The target was AmpE, a beta-lactamase regulator from Enterobacterales.

Target sequence: MENRSDNVTESDDLPLRLLRQTLASWRFILLFIAPPMAWTLLTVAPGPARALIALWCGAAGFGCWRLWLDARYFALIDEQNNRRAGEALAEIWQREQLASLSLTQRQQGALRQLRRTMYATAALWLTWLAMLWLS

Starting minibinder sequence: EEEEELEEEEITELMMEAALEIQLKILEIMAKFARKMRRIKERSPGEDPEEERREIRELRRKLVREVARALVAVLIEAARRLRELMEIEEED

Predicted structure:
Amino acid sequence: MENRSDNVTESDDLPLRLLRQTLASWRFILLFIAPPMAWTLLTVAPGPARALIALWCGAAGFGCWRLWLDARYFALIDEQNNRRAGEALAEIWQREQLASLSLTQRQQGALRQLRRTMYATAALWLTWLAMLWLS
Amino acid sequence: EEEEELEEEEITELMMEAALEIQLKILEIMAKFARKMRRIKERSPGEDPEEERREIRELRRKLVREVARALVAVLIEAARRLRELMEIEEED
Repeated sequence: MENRSDNVTESDDLPLRLLRQTLASWRFILLFIAPPMAWTLLTVAPGPARALIALWCGAAGFGCWRLWLDARYFALIDEQNNRRAGEALAEIWQREQLASLSLTQRQQGALRQLRRTMYATAALWLTWLAMLWLS
Repeated sequence: EEEEELEEEEITELMMEAALEIQLKILEIMAKFARKMRRIKERSPGEDPEEERREIRELRRKLVREVARALVAVLIEAARRLRELMEIEEED
């Protein structure tokens, strides 16, 4: 007999809910990109420091976009449809590896991207504050 | 179940609003110091370049200290919100 409540899997949903909330932190990361970017674009002359800030802003921004995508994808994917979703993603992105990934492998990739995005944002702030302090 | 999900979204939005407000404060601090530095450069061009550079350097270090203070405030607010969430969970 089918349960009509989509929330019946709440105990199985908890890891996915925590993952989605963790990925939703891209909003906080995006907020932290703005101050170093604005200061550098408005007050710093073109040069190696500005290029480095731009590099970190780009990396963090790309990471934020990937995290947003992953969060939206994990709202749709579960154990029952993982293979079909993977086949659709492989066709969309033209990458066959996406079709064969387990749900756990997709989760680990998303967390790795989150970690990379956090590192890029930290590097952005350290670069910016060091530039201000030493200059 | 739906009520818990709505409360989690509401709490997340409150945390986002607090983070946005603190970031806007950081931007306001940055704008204040940028204006001070611009005025120093315009007020005494070429009069005493070494004093001008010293004043700007001191302002930049003040800016770093103010931003660091704001960042600590963000961390304290995040810790406070986590404690509130944990206390609510314990009571339920």

All structures and binding changes were computed rather than measured, and each outcome reflects how a structure prediction model rated that variant's interface.

The first variant of the binder, Glu1His + Thr12Ser + Arg61Trp, ranked worse than the starting design, which remained the parent. The substitutions lay in the N-terminal loop, helix 1 and helix 2, respectively. Neither design could be placed reliably on the target, so contacts could not explain the decline.

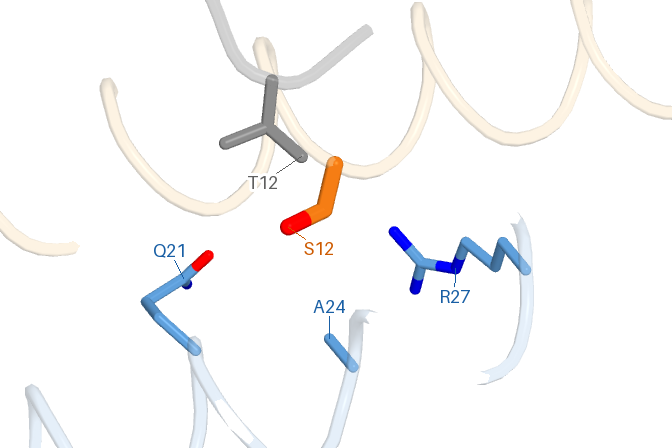
Thr12Ser near target Gln21, Ala24 and Arg27, with the old side chain in gray, the new one in orange and target residues in blue. Here and below, any dashes link polar atoms that lie close in one sampled model; a bond that most other predictions lack is treated as absent in the text.

Glu1Phe + Leu63Phe was predicted to bind worse. It added aromatic rings at the N-terminus and in helix 2, but the extra hydrophobic surface produced no defined binding mode.

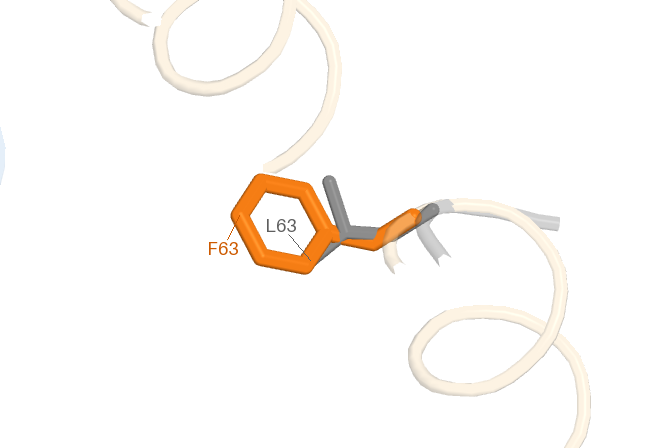
Leu63Phe, with the old binder laid onto the new pose and no target residue close enough to draw.

Glu1Ser + Gln23Ala was computed to be unfavorable. It removed an acidic side chain from the terminus and cut a polar one in helix 1 to a methyl group, leaving the binder's placement uncertain.

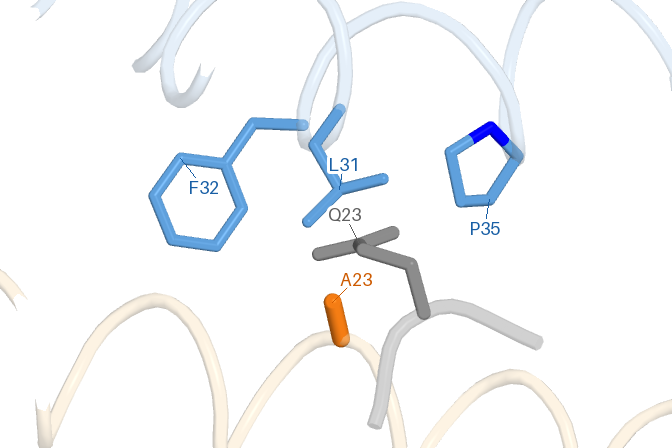
Gln23Ala beside target Leu31, Phe32 and Pro35.

Met16Gly ranked about level with the parent and was not kept. Glycine removes the side chain and usually destabilizes a helix, but with no settled interface there may have been little for this helix 1 substitution to disrupt.

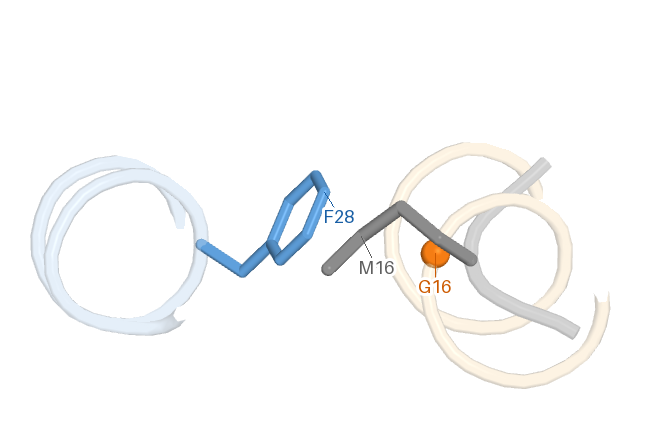
Met16Gly near target Phe28, with the old binder laid onto the new pose.

Leu63Trp was less likely to bind, by the model. As a single substitution, it showed that a bulky indole was disfavored relative to leucine at this helix 2 position, although no dependable contacts indicated why.

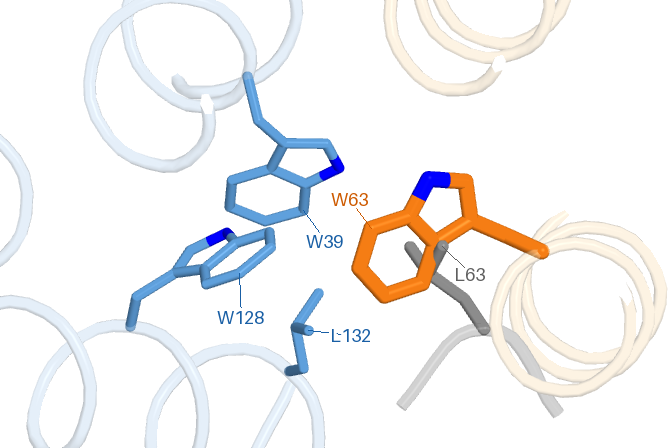
Leu63Trp with target Trp39, Trp128 and Leu132.

Ala34Met + Leu63Trp also ranked worse. A longer hydrophobic side chain in helix 1 did not compensate for the tryptophan, and the binding mode stayed unresolved.

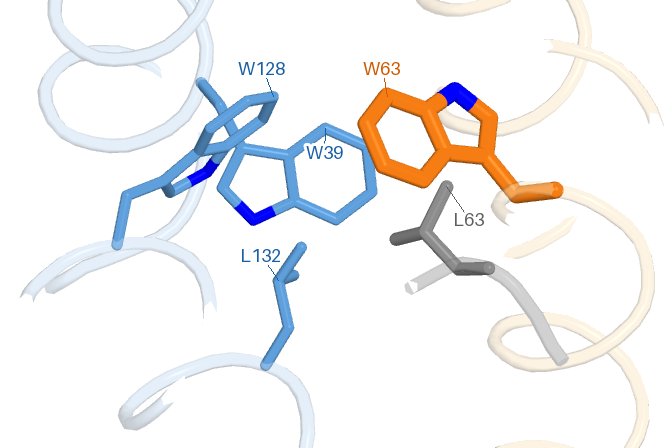
Leu63Trp in the double variant, with target Trp39, Trp128 and Leu132.

Leu27Phe was predicted to bind far better and became the parent. The binder now adopted a well-defined pose, with Phe27 in helix 1 resting against target Ala34, Pro35 and Ala38. These small nonpolar residues probably formed a shallow patch that a broad, flat ring covered better than a branched leucine.

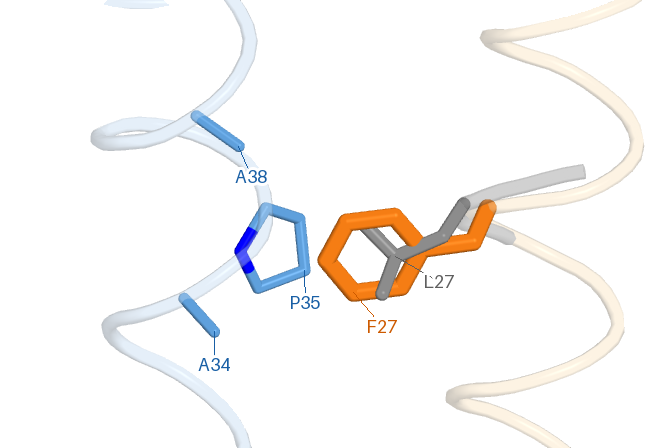
Leu27Phe with target Ala34, Pro35 and Ala38.

Val67Phe was computed to be strongly unfavorable. In the parent, Val67 in helix 2 lay against target Trp125, whereas the variant could no longer be positioned with confidence. A site where valine already reached a large target side chain may have had no room for a ring.

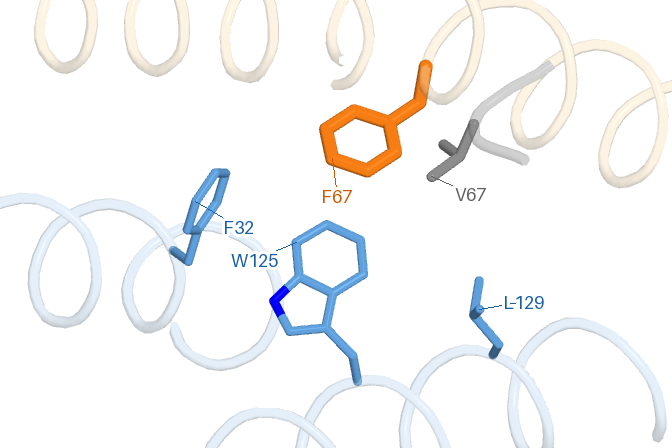
Val67Phe among target Phe32, Trp125 and Leu129.

Met37Glu + Leu71Ala ranked far worse. Met37 in helix 1 had packed against target Trp39, which the glutamate only grazed. Leu71 in helix 2 had lightly touched target Phe32 and Trp125, while alanine made no lasting contact. Binder Ile26 also lost target Trp125, although binder Met30 gained target Ala38. Both substitutions withdrew nonpolar surface from aromatic partners, so either could have been responsible.

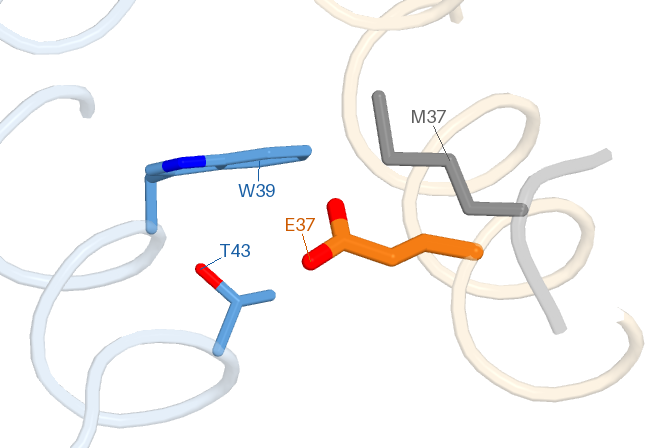
Met37Glu near target Trp39 and Thr43.

Leu63Phe + Val67Ala was much less likely to bind, by the model. In helix 2, Leu63 had contacted target Trp39 and Leu132, and Val67 target Trp125; the variant lost its defined pose. Although the two effects could not be separated, the earlier results at both positions suggested a preference for medium-sized aliphatic side chains.

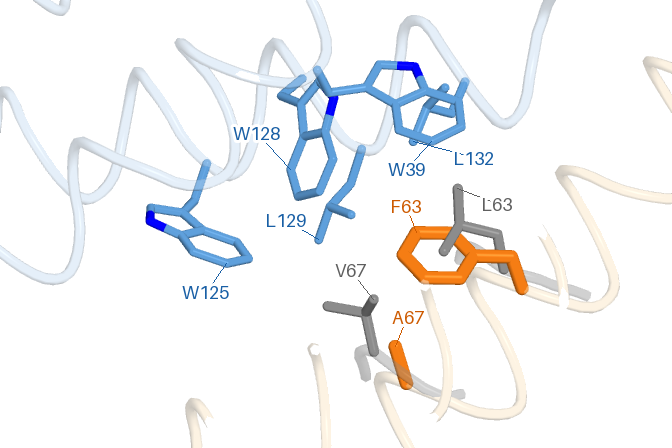
Leu63Phe + Val67Ala laid onto the parent's pose, with target Trp39, Trp125, Trp128, Leu129 and Leu132.

Arg60Met + Arg61Ala + Arg65Leu, all in helix 2, was predicted to bind far worse. Arg60 had packed against target Leu132 and hydrogen-bonded to target Ser135. Arg61 had lain against target Trp133 and hydrogen-bonded to its backbone, while Arg65 merely brushed the same residue. The nonpolar replacements could not supply these side-chain hydrogen bonds, which may explain why no reliable pose remained.

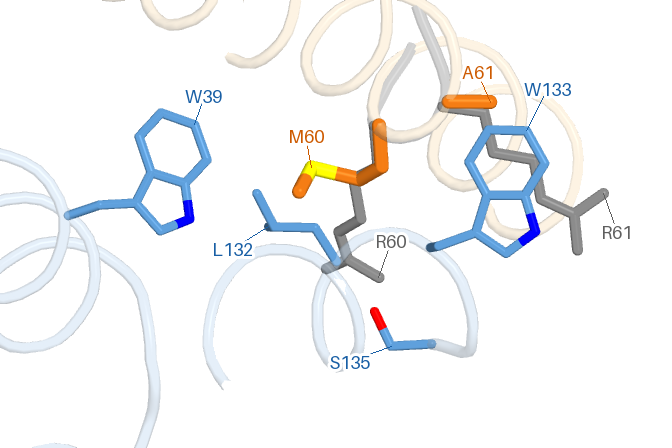
Arg60Met + Arg61Ala laid onto the parent's pose, with target Trp39, Leu132, Trp133 and Ser135.

Ala19Lys + Arg61Lys likewise ranked far worse. Ala19 in helix 1 had sat against target Phe28 and Arg61 against target Trp133, but the variant's placement was uncertain. Lysine may have been too long and polar for the first site, or a poor substitute for arginine's flat guanidinium group at the second, despite keeping the charge.

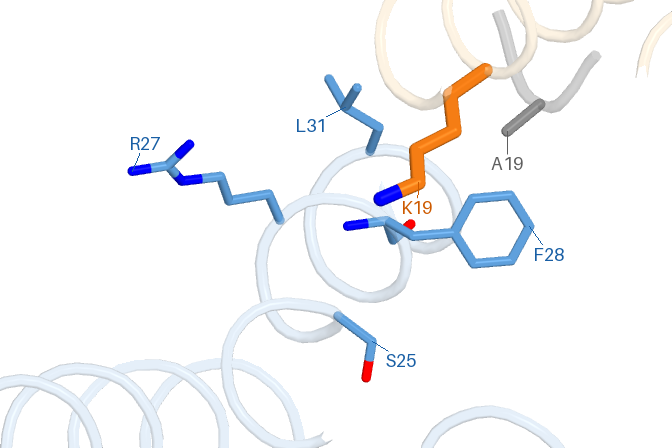
Ala19Lys near target Ser25, Arg27, Phe28 and Leu31.

Gln23Val + Ile40Val + Val74His was computed to be favorable, and all three substitutions were carried forward. In helix 1, Gln23 had contacted target Leu31 and Pro35, whereas Val23 met Leu31 and Phe32. Binder Met15 and Met16 also gained contacts with target Phe28 and Leu31, respectively. Positions 40 and 74 made no persistent target contact before or after. Replacing a polar amide on a hydrophobic surface was therefore the likeliest cause, though it was not isolated. Alanine at position 23 had been part of a poorer variant, so size or context may also have mattered.

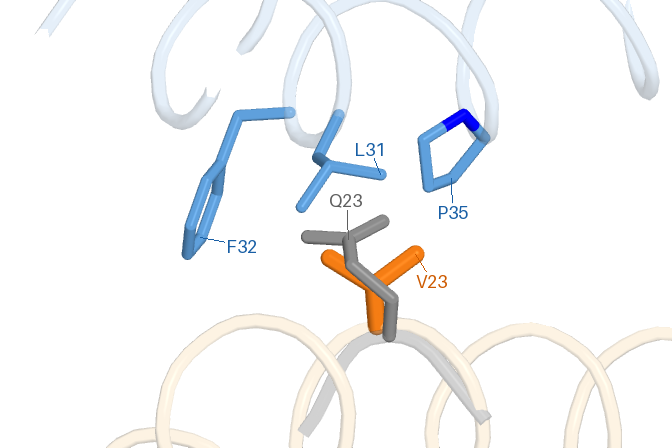
Gln23Val beside target Leu31, Phe32 and Pro35.

Glu21Arg left predicted binding essentially unchanged and was not retained. Neither side chain at this helix 1 position engaged the target, which probably explained why charge reversal was tolerated. Binder Arg57 lost its contact with target Ser135 at no evident cost.

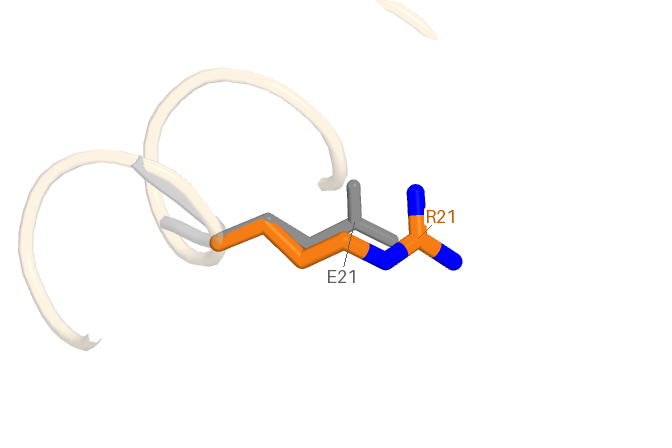
Glu21Arg, with no target residue close enough to draw.

Thr12Asp + Ala68Ile was more likely to bind, by the model, and became the parent. In helix 1, the hydrogen bond from Thr12 to target Gln21 gave way to a salt bridge between Asp12 and target Arg27. In helix 2, Ile68 just reached target Leu129, where alanine had made no stable contact. Binder Met16 meanwhile lost target Leu31. The new charge pair was a plausible source of the gain, but the isoleucine could have contributed.

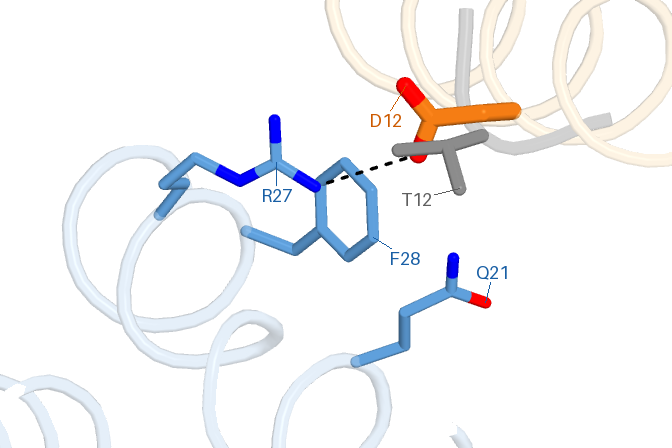
Thr12Asp near target Gln21, Arg27 and Phe28.

Glu5His + Glu8Met, near the start of helix 1, was predicted to bind better and was retained. Glu5 had made no consistent contact, while His5 lightly touched target Arg17. Glu8 had only skimmed target Arg17 and Gln21, whereas Met8 packed against Gln21. The contact between binder Arg57 and target Ser135 was lost. The flexible methionine may have extended the packed surface, although its effect was not separated from that of the histidine.

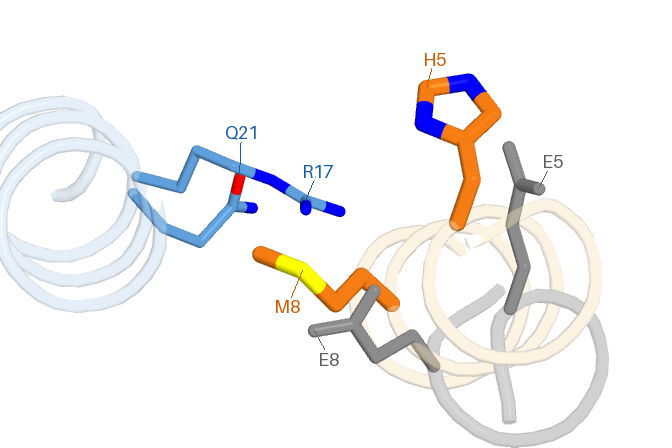
Glu5His + Glu8Met with target Arg17 and Gln21.

This variant was the best overall, ranking far better than the starting design and having a confidently predicted interface. It carried Glu5His + Glu8Met + Thr12Asp + Gln23Val + Leu27Phe + Ile40Val + Ala68Ile + Val74His.

Final sequence: EEEEHLEMEEIDELMMEAALEIVLKIFEIMAKFARKMRRVKERSPGEDPEEERREIRELRRKLVREVIRALVAHLIEAARRLRELMEIEEED

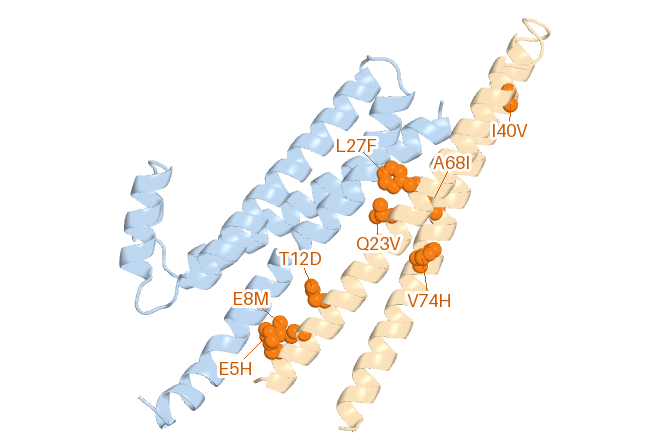
The final complex, with the target in pale blue, the binder in pale orange and side chains that differ from the start as orange spheres.

Against AmpE, the predictions favored a hydrophobic face spread over two helices, with polar contacts at either end. The clearest preference was for phenylalanine at binder position 27, over target Ala34, Pro35 and Ala38. Nonpolar helix 1 residues surrounded it: Met15, Met16, Leu20, Ile22 and Val23 covered target Phe28, Leu31 and Phe32, while Ile26, Met30, Ala34 and Met37 covered target Pro35, Trp39, Trp125 and Trp128. Helix 2 set aliphatic Leu63, Val64, Val67 and Leu71 mainly against the target helix from Trp125 to Trp133. At one end, acidic binder residues Glu4 and Asp12 paired with target Arg17 and Arg27, and binder Met8 met target Gln21. At the other, binder Arg60 and Arg61 combined packing with hydrogen bonds to the target's C-terminal residues.

The predictions argued against aromatic bulk at binder positions 63 and 67. Less certainly, because the substitutions came in combination, they also disfavored charge at positions 19 and 37, shortening at 67 and 71, and replacement of the arginines at 60 and 61.